# Fitting an antibody to a fibronectin type-III domain

The target was a fibronectin type-III domain-containing protein from Acidobacteriota, and the sequence used may be just one domain of it. The site ran across several strands and their neighbouring loops, where charged side chains surrounded a short hydrophobic stretch.

Target sequence: MDELTPKQCEAIAQNHAIELRFTKPAGLTLEVWRREGDTTGWELIAATTRQRYVDRPTKPGQYYEYRTRAKKGEAVSDFSPSTVVYGK

The binder was an antibody Fv, made of heavy-chain (HC) and light-chain (LC) variable domains.

Starting design: VH: DVQLQESGPSLVKPSQTLSLTCSVTGDSIDLIEGSWIRKFPGNRLEYMGYVDYDGDTFYNPSLKSRISITRDTSKNQYYLDLNSVTTEDTATYYCANEDLQYWGQGTLVTVSA VL: DIVLTQSPATLSVTPGNSVSLSCRASQSVDNYLHWYQQKSHESPRLLIKFASQRASGIPSRFSGSGSGTDFTLSINSVETEDFGMYFCQQNETDNLTFGGGTKLEIK

In silico complex, binder last:
């Protein structure tokens, strides 16, 4: 599973949304985890096989942090490095 | 915010193609994917499939020979075509985003001679 | 296909009482099970995502539990606005499926 640990995702602020872009093998399921502050707990917000996910709605100026991990059956990888982005 | 709205005919004859449009406002479909879901009389929901932001599709195997989901990014629209319809295809049709958080209002399509 | 079986089909309750709605999957969906509410003439509304996480704006009287194959939606102290249809939905695979629904109605 370590070899399936995802790369850090790209996070792009859009109007009231954060676009996430992943680099991963096609068909691999990624869990997307978010927190809204560096002291808040992590929330699973999506599971996707695609190369993008858009988190909406998001608040202008709000701190967001995202990390991902791969899932294969019941097995999960380690989390990716996280990405910080502020809402737009 | 993202809004989706279905449009198309409310009555289709058996053996014809049912064609629906989903118009999206509040975001570009280059950034989201479009799903189609239908609700039969009796409250049964069926996922029909999606087209993603790269134009790749998934279709419910039960529909795979009859269904086509496409998009036009210049019009910010998704399309559903369902060929060779029968009365069993009478349903309310919804479009939704990839995680089914945002839904259109639904459009009832009746298949009748 | 992953079949989701909801029970009961209809649940009659007096406002103020609490209820639990069941959803059983034909195979494990881990925690990729979501709950929707649909009132007459409305589109489905997401209530609970990933088995137990309330969606934004959902009152705290709604809660979800379970993993694998057995899932429960609980409504603590049902209010008159809660009557309607409830569906579970899984996305463990790309072929998303829904349960048959539970109708929550006034007793």
């Amino acid at each position: 599973m370590d070899e399936l640990t995802p790369k850090q995702c790209e996070a792009i602020a859009q109007n009231h949304a954060i676009e996430l872009r992943f680099t991963k093998p096609a068909g691999l399921t990624l869990e997307v985890w978010r927190r809204e502050g560096d002291t808040t707990g992590w929330e699973l917000i999506a599971a996707t096989t695609r190369q993008r996910y858009v988190d909406r709605p998001t608040k202008p100026g709000q701190y967001y942090e995202y990390r991902t991990r791969a899932k294969k059956g019941e097995a999960v990888s380690d989390f990716s490095p996280s990405t910080v982005v502020y809402g737009k | 915010d993202v809004q989706l709205q279905e449009s198309g005919p409310s009555l289709v004859k058996p053996s014809q193609t049912l064609s629906l449009t989903c118009s999206v406002t509040g975001d570009s479909i280059d950034l989201i994917e479009g799903s189609w879901i239908r609700k039969f009389p009796g409250n049964r929901l069926e996922y029909m499939g999606y087209v993603d932001y790269d134009g790749d599709t998934f279709y419910n195997p039960s529909l795979k020979s009859r269904i086509s989901i496409t998009r036009d990014t210049s019009k910010n629209q998704y399309y559903l075509d369902l060929n060779s319809v029968t009365t069993e295809d009478t349903a309310t049709y919804y479009c939704a985003n990839e995680d089914l958080q945002y839904w259109g209002q639904g459009t009832l399509v009746t298949v009748s001679a | 296909d992953i079949v989701l079986t909801q029970s009961p089909a209809t649940l009659s309750v007096t406002p103020g009482n609490s209820v639990s709605l069941s959803c059983r999957a034909s195979q494990s969906v881990d925690n990729y099970l979501h709950w929707y509410q649909q009132k007459s003439h409305e589109s489905p509304r997401l209530l609970i995502k990933f088995a137990s996480q309330r969606a934004s704006g959902i009152p705290s009287r709604f809660s979800g539990s379970g993993s694998g194959t057995d899932f429960t939606l609980s409504i603590n102290s049902v209010e008159t606005e809660d009557f309607g249809m409830y569906f579970c939905q899984q996305n463990e695979t790309d072929n998303l499926t829904f349960g048959g629904g539970t109708k929550l109605e006034i007793k």

All structures, and every verdict on whether a swap helped, hurt or preserved binding, came from computation rather than measurement. Binder residues are marked HC or LC, and unmarked residues belong to the target. Numbering runs sequentially along each chain and follows no antibody scheme.

In the starting model, the HC faced the arginines R50, R52 and R56. The LC covered the strand from E43 to A47 and reached E31, K71 and E74. Each step was made on the best design so far, the current lead.

## LC D30S and LC N91Q

The predicted affinity with LC D30S and LC N91Q was a large improvement over the starting design. In CDR-L1, the aspartate had formed a salt bridge with K71, but it also sat near the like charge of E74. The serine only grazed that loop, while nearby LC S28 gained a hydrogen bond to E74.

In CDR-L3, the asparagine had made no steady contact, whereas the longer glutamine hydrogen-bonded to the backbone of A47. Elsewhere, HC Y102 lost its packing on R56. Relief of repulsion and the new hydrogen bonds may all have helped, so neither swap could take the credit alone. Both were carried forward.

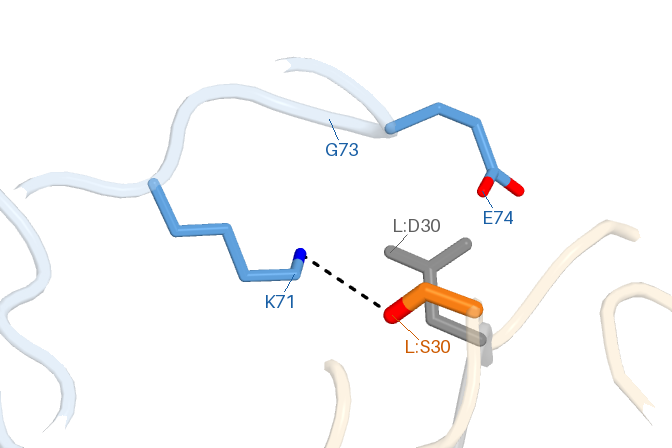
LC D30S beside target K71, G73 and E74, with the old side chain in gray, the new one in orange and the target's residues in blue. Only one of the repeated predictions is pictured each time, with dashes for its possible hydrogen bonds; the text counts only contacts that most of the models share.

## HC D52I and LC F50S

With HC D52I and LC F50S, the binder was expected to bind far less tightly than the current lead. In CDR-H2, HC D52 had made a salt bridge with R50. In CDR-L2, LC F50 had lain across L44, I45, A46 and A47. The variant gave no reliable pose, so its contacts could not be read. Losing either the charge pair or the hydrophobic cover could have been responsible, and both swaps were dropped.

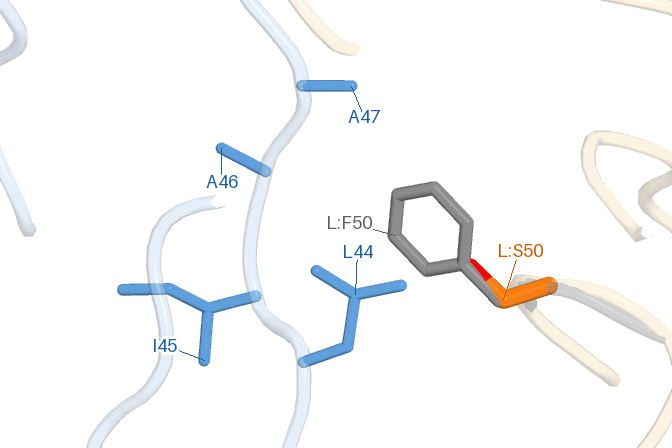
LC F50S, laid onto the earlier design's pose, with target L44, I45, A46 and A47.

## LC S30G

Carrying LC S30G, the binder was predicted to bind less well than the current lead. The serine had brushed K71, G73 and E74, and the glycine only brushed E74. Such faint contacts hardly explained the decline, though glycine may have made the loop more flexible and costlier to hold in place. The serine stayed.

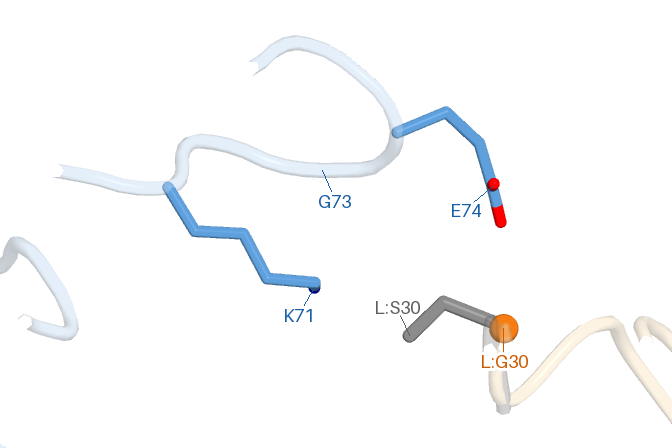
LC S30G with target K71, G73 and E74.

## HC I32R and LC S30L

Here HC I32R and LC S30L together lowered predicted binding. In CDR-H1, the isoleucine had made no steady contact. The arginine hydrogen-bonded to the backbone of V54 and packed against R56, which put positive charges side by side.

The leucine pressed on K71 and E74, where serine had scarcely reached, and the hydrogen bonds from LC S28 to E74 and from HC D30 to the R52 backbone disappeared. Charge repulsion or a greasy group among charged residues might have outweighed the added packing. Neither swap was kept.

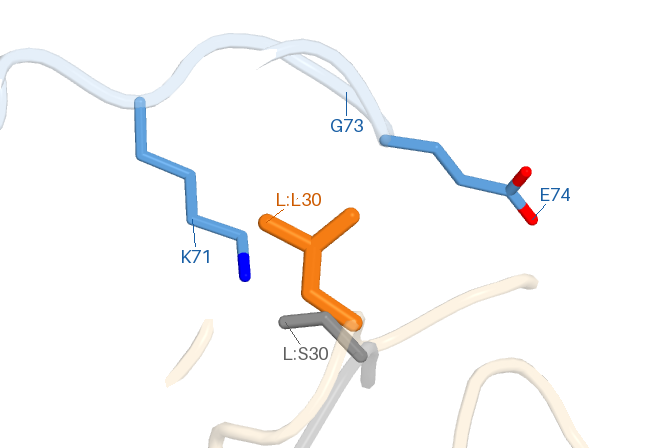
LC S30L with target K71, G73 and E74.

## LC F50P

The LC F50P variant, set against the current lead, was predicted to be a far weaker binder. The phenylalanine's cover of L44 through A47 gave way to a model with no dependable pose. Proline is nonpolar, but it lacks the reach of an aromatic ring and restricts the backbone, and either could have mattered. It was discarded.

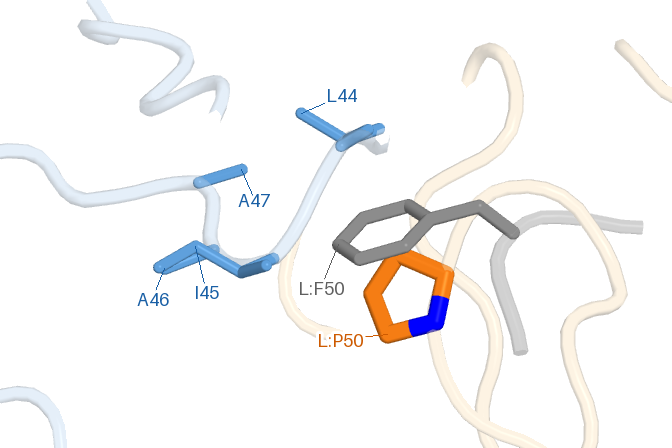
LC F50P with target L44, I45, A46 and A47.

## HC D52E and LC Q91V

Computed binding after HC D52E and LC Q91V was on par with that of the current lead. The glutamate still rested against R50 but lacked the aspartate's salt bridge, and the valine gave up the glutamine's hydrogen bond to A47.

Meanwhile, HC E33 gained a salt bridge with R52, HC L31 packed on Q14, and HC Y102 returned to R56. HC D27 stopped packing on R56, as did LC Q53 on L44. The gains may have offset the losses, and neither of the original polar links appeared indispensable. The current lead stood.

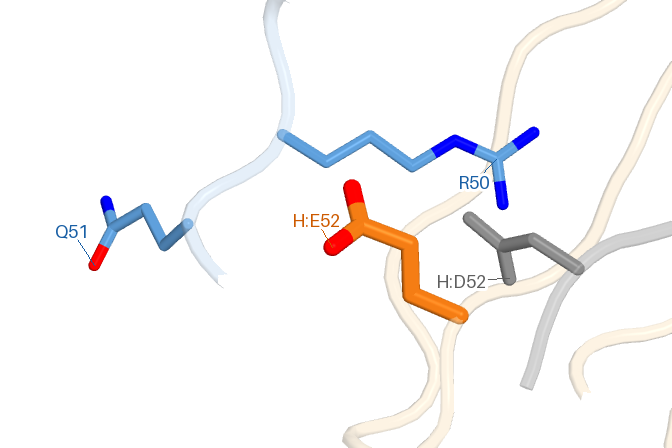
HC D52E with target R50 and Q51.

## HC D30E

The predicted affinity with HC D30E showed no real departure from the current lead. Aspartate and glutamate made the same backbone hydrogen bond to R52, so the extra length apparently offered nothing at this CDR-H1 position. The swap was not kept.

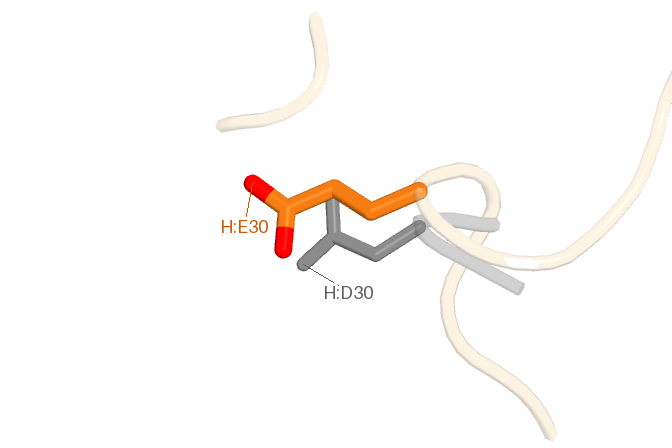
HC D30E, with no target residue close enough to be drawn.

## LC F50A

With LC F50A, the binder was expected to bind far less tightly. Alanine cut away the ring that had covered L44 through A47, and no trustworthy pose emerged. Because alanine imposes none of proline's backbone restriction, this pointed to the ring itself as an anchor. The phenylalanine stayed.

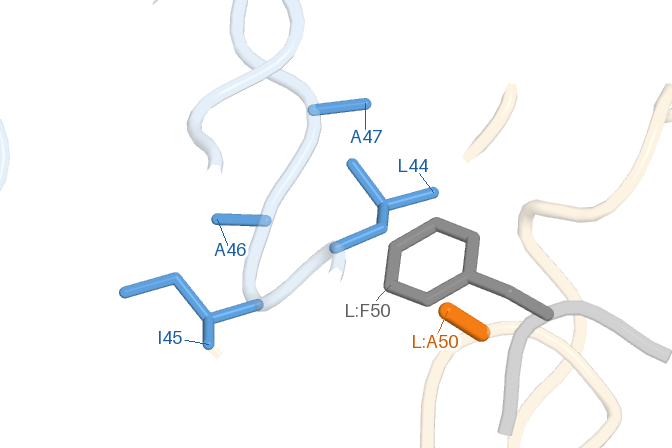
LC F50A with target L44, I45, A46 and A47.

## HC D27H and HC I32W

Carrying HC D27H and HC I32W, the binder was essentially unchanged in predicted binding. The histidine kept the aspartate's packing on R56 and traded its salt bridge for a hydrogen bond. The tryptophan, like the isoleucine, found no steady partner, and HC D30 lost its bond to R52. A neutral polar partner seemed to serve R56 adequately, but the pair was not adopted.

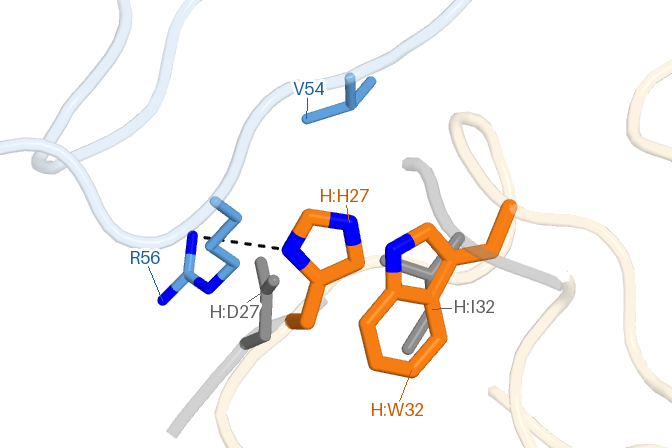
HC D27H and HC I32W with target V54 and R56.

## LC E92N

Here LC E92N kept predicted binding about steady. In the current lead, this CDR-L3 glutamate formed a salt bridge with K71, while the asparagine made no lasting contact. The bridge apparently added little, perhaps because charged groups must give up favorable contacts with water in order to pair. The glutamate remained.

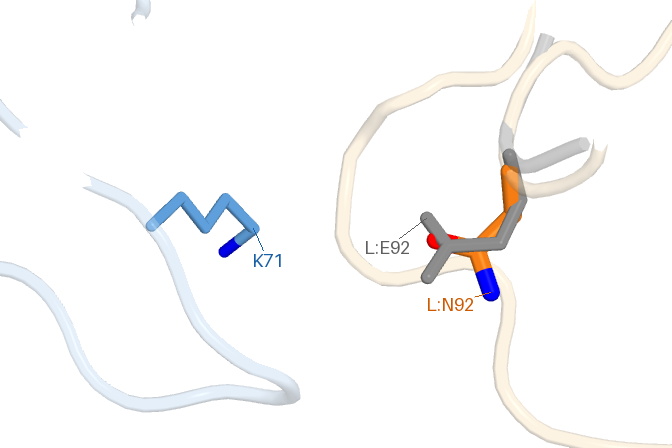
LC E92N with target K71.

## LC Q91Y

The LC Q91Y variant was modelled as a weaker binder than the current lead. Tyrosine packed on A47 in place of the glutamine's hydrogen bond to its backbone. Valine had also lost that bond with no net cost, albeit alongside another swap, so the bulk of the ring may have been part of the problem. Glutamine was retained.

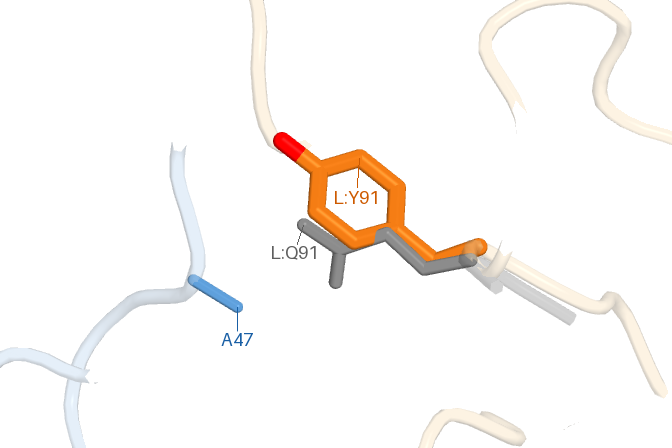
LC Q91Y with target A47.

## HC L31W and LC F50W

Predicted binding after HC L31W and LC F50W was on par with that of the current lead. In CDR-H1, the leucine had only skimmed R52, V54 and R56, whereas the tryptophan packed on E19 and V54.

The LC tryptophan preserved the cover of L44 through A47 and added a hydrogen bond to the L44 backbone, although LC Q53 lost its packing there. This fitted the idea that the strand needed a broad aromatic face. With no net gain, neither swap went forward.

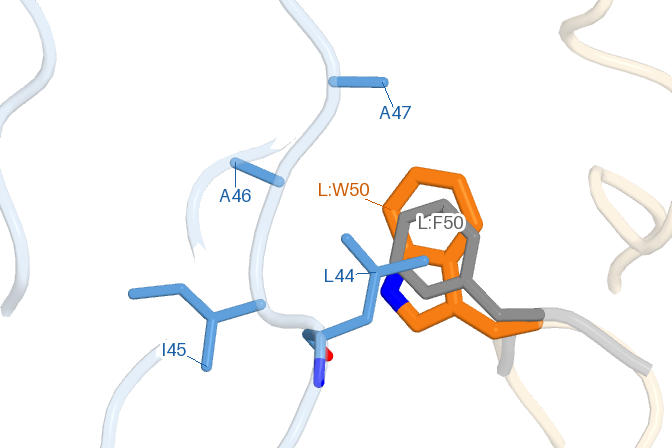
LC F50W with target L44, I45, A46 and A47.

## HC D30V

The predicted affinity with HC D30V was about level with the current lead. Valine removed the charge and made no steady contact, so the backbone hydrogen bond to R52 was gone. Together with the glutamate result, this suggested a permissive position that contributed little. The aspartate stayed.

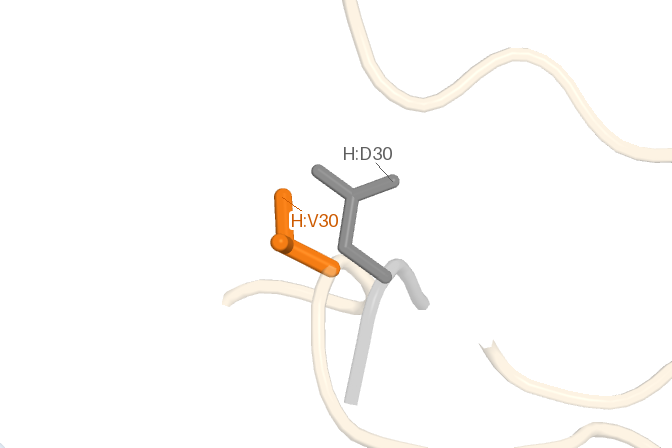
HC D30V, with no target residue close enough to be drawn.

## LC Y32D

With LC Y32D, the binder was expected to bind far less tightly. This CDR-L1 tyrosine had hydrogen-bonded to E31 and packed against E31, A47 and K71. The aspartate barely reached A47 and K71.

The effects spread: LC Q91 lost its bond to A47, HC D30 its bond to R52, and HC D27 its packing on R56, though HC D54 gained a salt bridge with R52. The tyrosine was probably another anchor, and a short acid was a poor substitute so near E31. The swap was dropped.

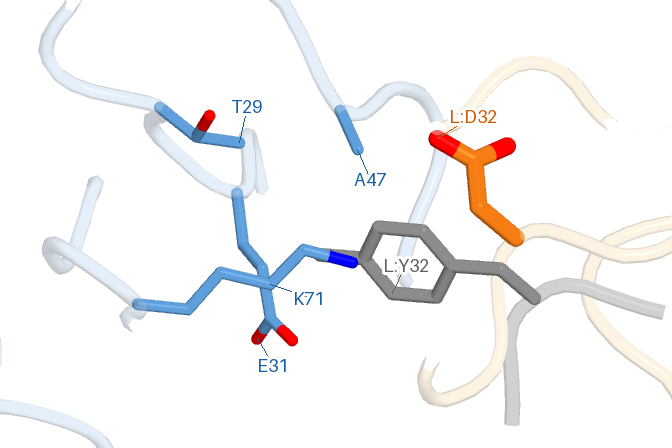
LC Y32D with target T29, E31, A47 and K71.

## LC S28R

Carrying LC S28R, the binder improved on the current lead in predicted binding. In CDR-L1, the serine had offered E74 a hydrogen bond. The arginine both packed against E74 and formed a salt bridge with it, so a long, positive side chain seemed well matched to this acidic loop residue. The variant became the current lead.

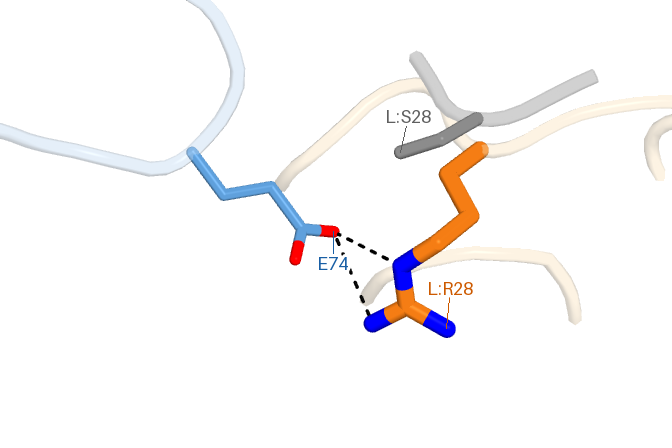
LC S28R with target E74.

## HC I32V

Here HC I32V left predicted binding much as it was. The isoleucine had grazed R56 in the current lead. The smaller valine packed on V54, while HC D30 lost its bond to R52. These looked like minor exchanges at a position with room for different nonpolar residues, and the swap was not kept.

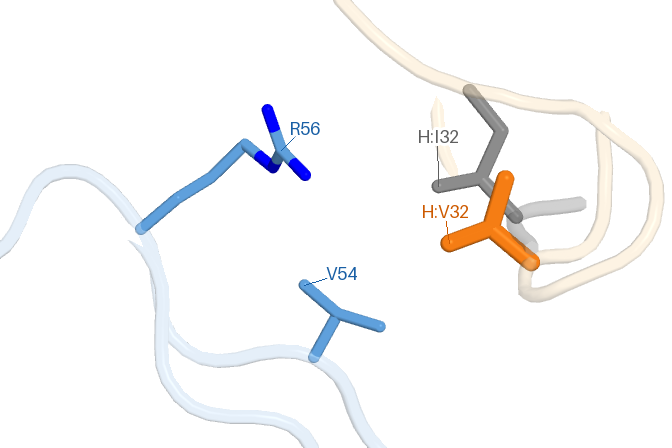
HC I32V with target V54 and R56.

## HC D56N

The HC D56N variant, set against the current lead, was predicted to be a stronger binder. Neither residue made steady contact with the target from this CDR-H2 position. Elsewhere, HC L31 settled onto Q14, E19 and V54. HC D52 lost its salt bridge with R50, HC Y53 its packing on R50, and HC D30 its bond to R52.

Removing a charge from an acidic loop may have let the HC sit differently, but the contacts did not clearly explain the gain. The swap was carried forward.

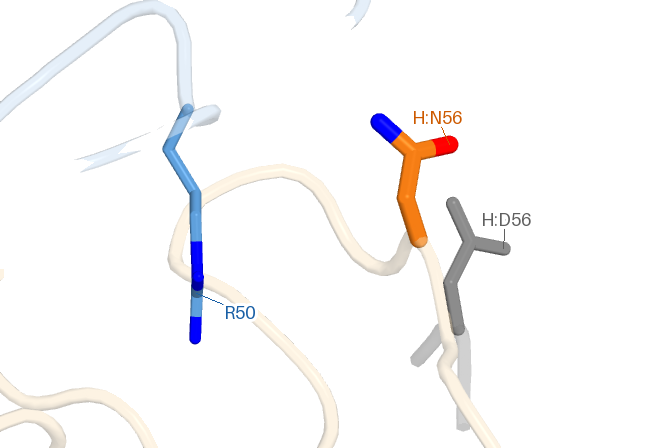
HC D56N with target R50.

## The resulting design

The best design overall combined LC S28R, LC D30S, LC N91Q and HC D56N. It was predicted to bind far better than the starting design, with a confidently modelled interface.

Final design: VH: DVQLQESGPSLVKPSQTLSLTCSVTGDSIDLIEGSWIRKFPGNRLEYMGYVDYDGNTFYNPSLKSRISITRDTSKNQYYLDLNSVTTEDTATYYCANEDLQYWGQGTLVTVSA VL: DIVLTQSPATLSVTPGNSVSLSCRASQRVSNYLHWYQQKSHESPRLLIKFASQRASGIPSRFSGSGSGTDFTLSINSVETEDFGMYFCQQQETDNLTFGGGTKLEIK

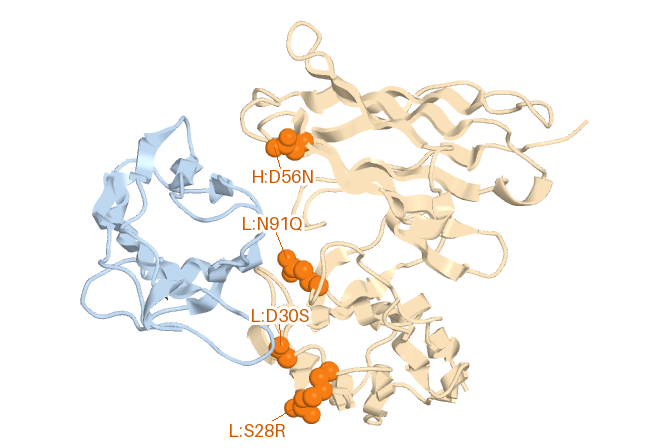
The whole final complex, with the target in pale blue, the binder in pale orange and the side chains that differ from the start as orange spheres.

## What this target wanted from a binder

Above all, the predictions favored LC aromatics: a broad ring at LC 50 over L44 through A47, and tyrosine at LC 32 against E31, A47 and K71. Phenylalanine served at LC 50, and tryptophan appeared tolerated in a paired swap.

Near K71 and E74, they favored arginine at LC 28 and serine at LC 30, where it hydrogen-bonded to K71 in the final model. Glutamine at LC 91 suited the A47 backbone, although its bond did not appear essential.

On the HC side, the final model paired HC D27 with R56, HC E33 with R50 and HC D54 with R52, while HC L31 and HC Y53 supplied packing. More acid was not always better, since neutral asparagine was favored at HC 56. HC 30 and LC 92 could give up their charges at little predicted cost.

The clearest things to avoid were small residues or proline at LC 50, aspartate at LC 32, glycine at LC 30 and tyrosine at LC 91. Leucine at LC 30, arginine at HC 32 and isoleucine at HC 52 remained suspects only, because each was tried alongside another swap.